The target is a histidine triad (HIT) protein from Sutterellaceae.

Target sequence: MSENCPLCALPAGQILWQDELVCVINPGENRIPGFTRVVLKKHIAEMSALSEKERIHVMNAVNAVETLMLRMMRPDKVNLASLGNMVPHLHWHVIPRWKNDPWFPDSVWSAARRSDNAADTKARQLLAEQFFKALPRALNAAFQ

Starting nanobody sequence: EVQLVESGGGLVQAGGSLRLSCVASGITIEYAVLAWYRQPPGNERDWVATIYLDRAAYADSVKGRFTVSRDNAKNTLYLQMNSLEPEDTATYYCWDYFRRIWGQGTLVTVSS

Folding the sequences together gives this model.
């Protein structure tokens, strides 16, 4: 039942790191540099369907991503969201936020309140590139 | 205290070259996200280039003509400006992205 789910068959180019339970991916959100998803490998829609050990594992991956994002990109805030209305396959968005981003303080799914700051977006894209490169090492360390 | 001090500006003929320097104190620039901006007379500051580690990004108007670089041993950011045009006339500022601080600026005048 997972053949029509875009998260069951992730493009190899999006995968930053994976283990037996989760994939950590770069979904390519150019307007939100550093936007990361932690995707459960199993086609399961809700956190409550996971065992306690599996829930802890998923959230440890989410926290490792957030911790590195805070250190390397220094956003004003990180948003964590597990939605799934469009794709009912468990995934956590890990989203760096700045006070001058187009949506702040609203969610990134709301109407933009302001235009992009092009220069800051370029700086954040450079930071995000290094953040993505460092993620595998950080995730390996988190699960040793 | 963190300070950024630009130098190397001056008067240059169109088609010429200049190298600007930005000496940092109070920080180590190796892991800084540093940028060059310029303010043409009577206009707002425009982004020129950003450098972080071994990566650089450039405004379309300067690609192929300007190169940003740094020397970690001298704690100095550089902007090599080639094929200068009168439209490049501006006060050039260096900028530390994380600390949100500006240098004092150095004036570049490109005569036709």
């Amino acid at each position: 039942m997972s053949e029509n789910c875009p998260l069951c068959a992730l493009p190899a180019g999006q995968i930053l790191w994976q283990d037996e339970l989760v994939c950590v991916i770069n979904p390519g959100e150019n307007r939100i540099p550093g936007f990361t998803r932690v995707v459960l490998k199993k086609h399961i829609a809700e956190m409550s369907a996971l065992s306690e050990k599996e829930r802890i594992h998923v959230m440890n991956a989410v926290n490792a991503v957030e911790t590195l994002m805070l250190r390397m990109m220094r956003p004003d805030k990180v948003n964590l969201a597990s939605l799934g209305n469009m794709v009912p396959h468990l995934h956590w968005h890990v989203i760096p936020r700045w006070k001058n981003d187009p949506w702040f303080p609203d969610s990134v799914w709301s109407a933009a309140r302001r235009s992009d700051n092009a220069a800051d977006t370029k700086a954040r894209q450079l930071l995000a590139e290094q953040f993505f490169k460092a993620l595998p090492r950080a995730l390996n360390a988190a699960f040793q | 205290e963190v300070q950024l001090v630009e130098s190397g500006g001056g008067l240059v003929q169109a088609g010429g070259s200049l190298r600007l320097s930005c000496v940092a104190s109070g920080i180590t620039i190796e892991y800084a996200v540093l940028a060059w901006y310029r303010q043409p007379p009577g206009n707002e500051r425009d982004w020129v280039a950003t450098i972080y580690l071994d990566r650089a990004a450039y405004a379309d108007s300067v690609k192929g003509r300007f190169t940003v670089s740094r020397d970690n041993a001298k704690n100095t950011l550089y902007l090599q400006m080639n094929s200068l045009e009168p439209e490049d006339t501006a006060t050039y500022y260096c900028w530390d992205y994380f600390r949100r601080i500006w240098g004092q600026g150095t004036l570049v005048t490109v005569s036709s």

Every structure and outcome here is computed, and none has been confirmed by experiment.

Trial 1 makes the binder mutation Y52->E, which is predicted to impair binding severely. Y52, in CDR2, lies against the target's helical residues L126, L127 and Q130, whereas the glutamate variant has no reliable placement on the target. A carboxylate is presumably a poor substitute for a ring that covers two leucines.

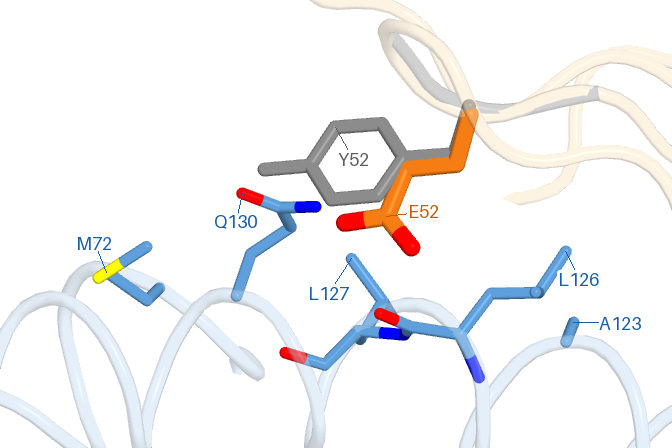
Y52->E laid onto the earlier pose near target L126, L127 and Q130, with the old side chain gray, the new one orange and target residues blue. Only one of the repeated predictions is pictured each time, with dashes for its possible hydrogen bonds; the text goes by what most predictions agree on, which may be fewer bonds.

With Y52->Q in place in trial 2, the modelled binder appears to fall far short of the starting design. The binding pose again becomes uncertain. Glutamine is neutral, so the trouble likely goes beyond charge to the loss of tyrosine's flat packing surface.

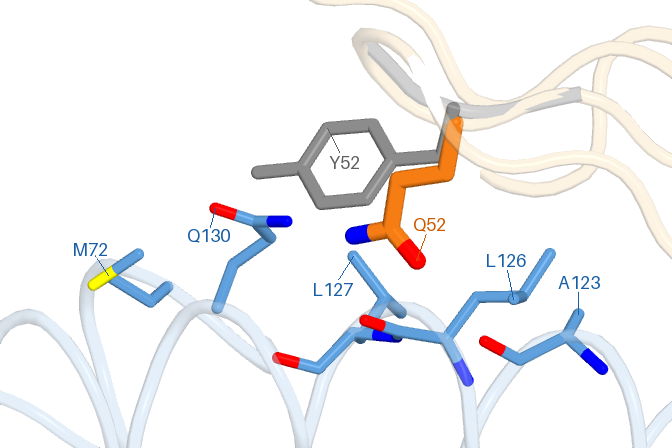
Y52->Q laid onto the earlier pose, beside target L126, L127 and Q130.

As long as trial 3's Y31->N is included, the binder is expected to outbind the starting design. Neither tyrosine nor the smaller, polar asparagine makes a consistent target contact from this CDR1 position, so the contacts don't explain the gain. This becomes the best design so far.

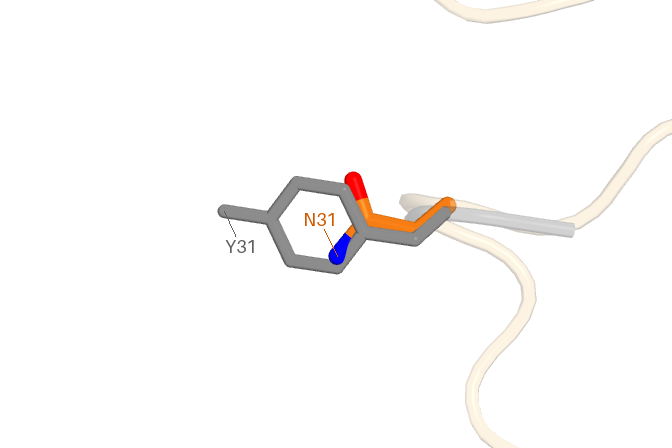
Y31->N, with no target residue near enough to draw.

Swapping in R100->Y in trial 4 is predicted to leave a much weaker binder. R100, in CDR3, forms a salt bridge with target D120, although it also sits near the positive charge of target R124. With tyrosine, no dependable pose emerges. Giving up the charge pair may cost more than relieving the repulsion returns.

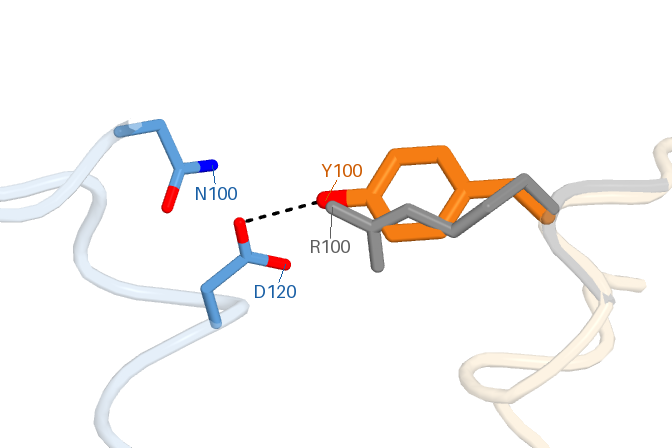
Binder mutation R100->Y beside target N100 and D120.

With T50->L in trial 5, the nanobody may well bind more avidly, according to the prediction. In CDR2, threonine touches target A123 and L126, while leucine here rests on A123 alone. A larger, fully nonpolar side chain plausibly fills the space over that small alanine better. Meanwhile, binder R100 loses both its salt bridge to target D120 and its proximity to R124, so a design can improve without that bridge. L50 is carried forward.

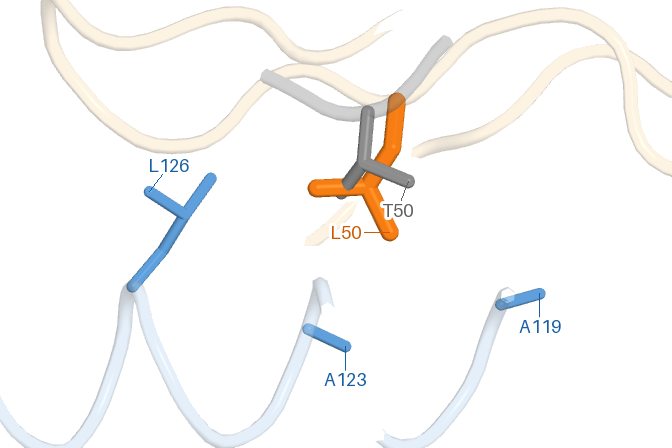
T50->L with target A119, A123 and L126.

Trial 6 repeats R100->Y on the L50 design, where it probably impairs modelled binding. Here the arginine only grazes target D76, and tyrosine finds no lasting partner. With no salt bridge to lose, the contacts leave this drop largely unexplained. R100 stays.

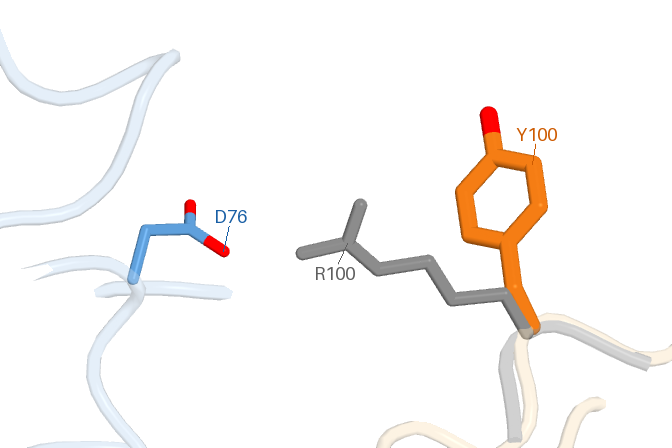
R100->Y near target D76.

With Y52->S in place in trial 7, the binder is predicted to underperform the best design so far by a wide margin. Serine hydrogen-bonds to target Q130, with a backbone hydrogen bond as well, but tyrosine's packing against L126, L127 and Q130 is gone. Polar contacts alone apparently cannot make up for uncovering the leucines.

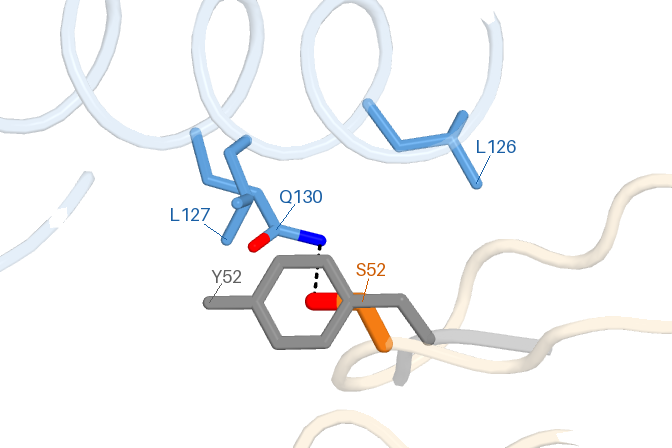
Y52->S with target L126, L127 and Q130.

As long as it carries Y52->E, retested in trial 8, the binder is expected to trail the best design so far badly. Tyrosine's contacts with target L126, L127 and Q130 again give way to an unresolved pose. Having N31 and L50 in the binder does not seem to make a charge tolerable here.

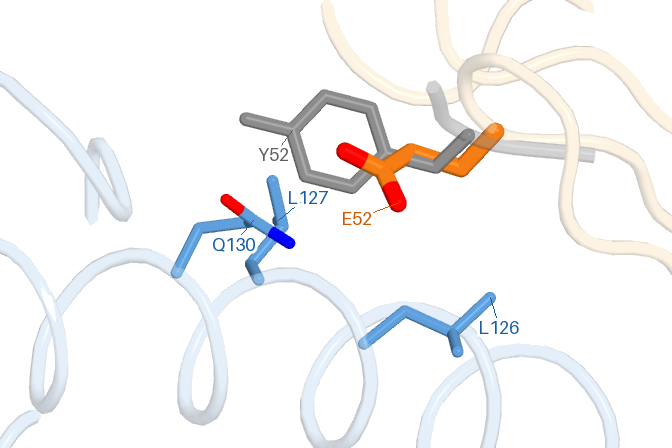
Y52->E beside target L126, L127 and Q130.

Swapping in Y97->D in trial 9 leaves a far weaker binder in the computation. Y97, in CDR3, nestles against target D120, A123 and L127 and hydrogen-bonds to R124. Aspartate keeps none of this and puts its negative charge near D120. You might hope for a salt bridge to R124, but none appears, and lost packing plus repulsion likely accounts for the drop.

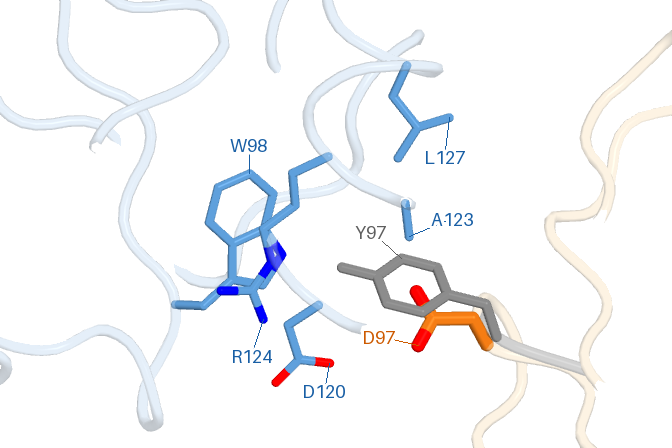
Y97->D among target D120, A123, R124 and L127.

With Y52->D in trial 10, the modelled nanobody may well bind much less avidly. Where tyrosine covers target L126, L127 and Q130, aspartate yields no trustworthy pose. Short, charged and costly to strip of water, it seems as ill-suited to this patch as glutamate.

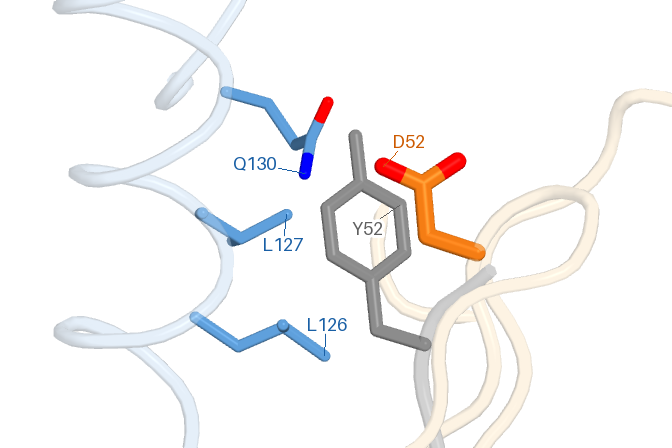
Y52->D with target L126, L127 and Q130.

Trial 11's Y52->W is predicted to impair binding sharply. Tryptophan is aromatic and hydrophobic, yet the complex can no longer be placed with confidence. My inference is that size matters too: the space tyrosine occupies beside target L126, L127 and Q130 may not accept a fused double ring.

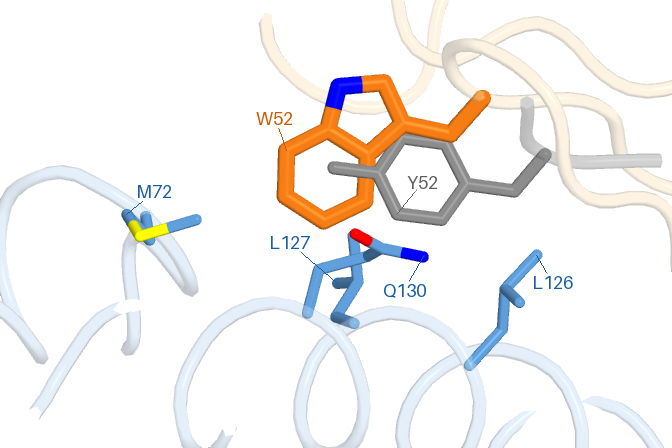
Y52->W near target M72, L126, L127 and Q130.

With Y52->H, R55->D and A57->V in place in trial 12, all in CDR2, the modelled binder appears to outbind the best design so far. Histidine gives up target L126 but still leans on L127 and Q130, and it adds hydrogen bonding to Q130, including through the backbone. A compact polar ring may offer both tyrosine's packing and serine's hydrogen bonds.

At binder position 55, arginine's contact with target L126 and salt bridge to E129 are traded for a hydrogen bond from aspartate to Q130. Binder A57 touches target K122, while V57 has no regular partner. Elsewhere, binder W95 picks up target A119, Y97 adds packing against target R124, and R100 regains its bridge to target D120. Binder W47 and L53 lose target A119 and Q130, respectively. All three mutations are kept, though none can be credited individually.

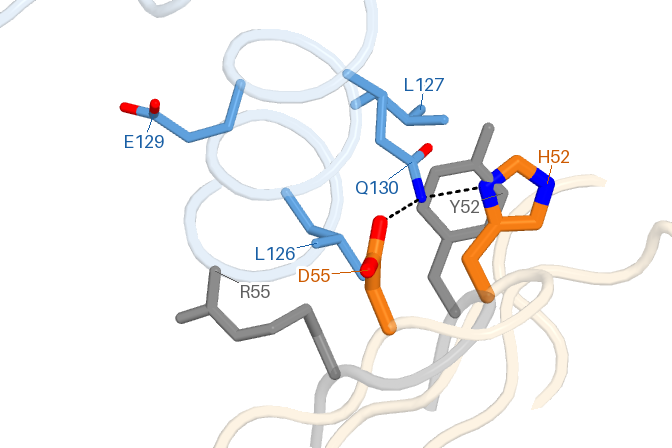
Y52->H and R55->D with target L126, L127, E129 and Q130.

As long as trial 13's R100->P is included, the binder is expected to lag far behind the best design so far. Arginine again pairs with target D120 near R124, whereas proline makes no stable contact. The lost bridge may contribute, and proline's constrained backbone could also distort CDR3.

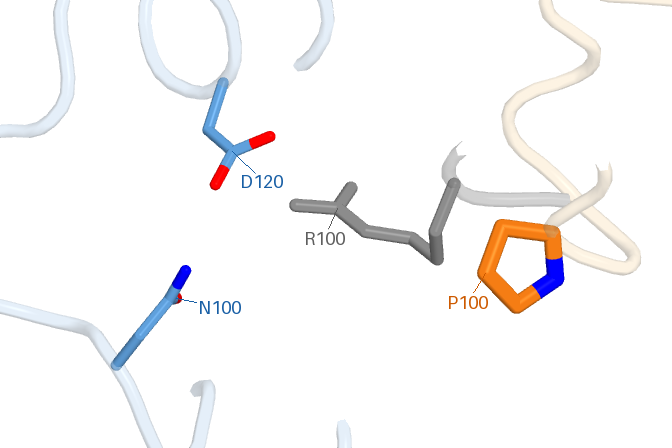
Binder mutation R100->P beside target N100 and D120.

Swapping in T28->I, I51->V and R100->Y in trial 14 is predicted to give a much weaker binder. Beforehand, T28 in CDR1 has no persistent contact, I51 in CDR2 just brushes target L126, and R100 pairs with target D120. Afterward, the pose is uncertain. R100->Y is the natural suspect, given its earlier results alone, but the other two cannot be cleared.

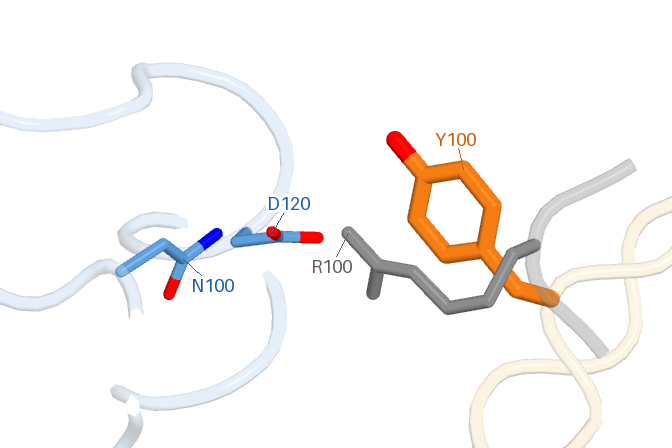
Binder mutation R100->Y with target N100 and D120.

With V33->I, H52->N and W95->D in trial 15, the prediction is that the nanobody may well bind far less avidly. V33 in CDR1 sits against target A123 and L127, H52 engages target L127 and Q130, and W95 in CDR3 covers target A119 and A123. The variant has no convincing pose. Isoleucine could crowd the helix, asparagine removes a ring, and aspartate brings charge to a nonpolar surface, but these effects cannot be separated.

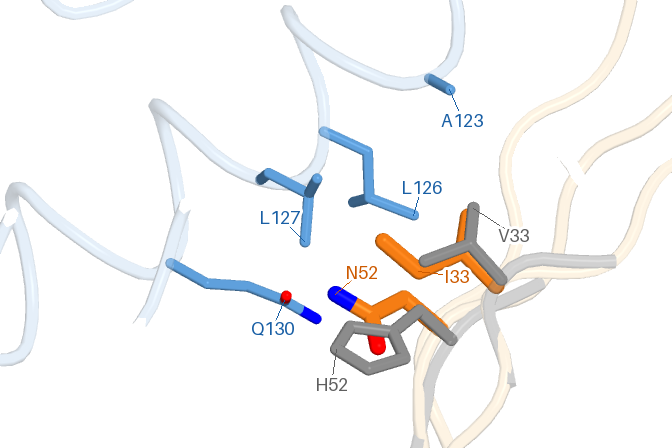
H52->N and V33->I laid onto the earlier pose, near target A123, L126, L127 and Q130.

The best design overall comes from trial 12 and carries Y31->N, T50->L, Y52->H, R55->D and A57->V. It is predicted to bind far better than the starting design, with a confidently modelled interface.

Final sequence: EVQLVESGGGLVQAGGSLRLSCVASGITIENAVLAWYRQPPGNERDWVALIHLDDAVYADSVKGRFTVSRDNAKNTLYLQMNSLEPEDTATYYCWDYFRRIWGQGTLVTVSS

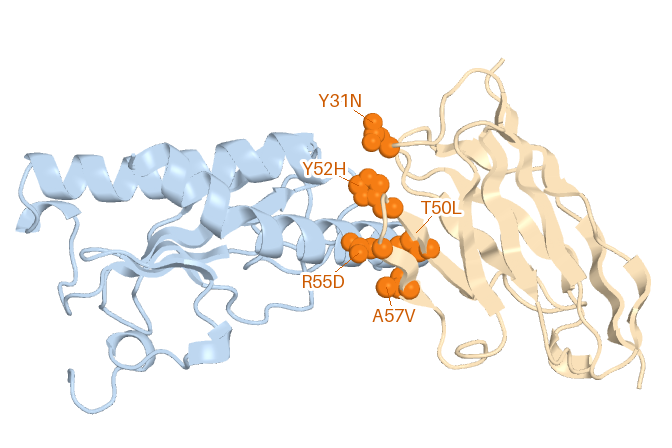
The final complex, with the target pale blue, the binder pale orange and the side chains that differ from the start as orange spheres.

For this target, the predictions favor covering its helical A119, A123, L126 and L127 with nonpolar and aromatic side chains. Binder V33, Y37, L50, W95, Y97 and F98 do that job, with W47 against target K122. Of these, only positions 50 and 97 are tested alone: leucine is preferred to threonine at 50, and tyrosine, which also hydrogen-bonds to target R124, is strongly preferred to aspartate at 97.

At binder position 52, they favor a single aromatic ring: tyrosine, or histidine alongside D55 and V57, where H52 and D55 both hydrogen-bond to target Q130. They also favor arginine at binder position 100, which can pair with target D120, and asparagine at 31, for reasons unclear. The changes they warn against are acidic, small, amide or oversized side chains at 52, aspartate at 97, and tyrosine or proline at 100.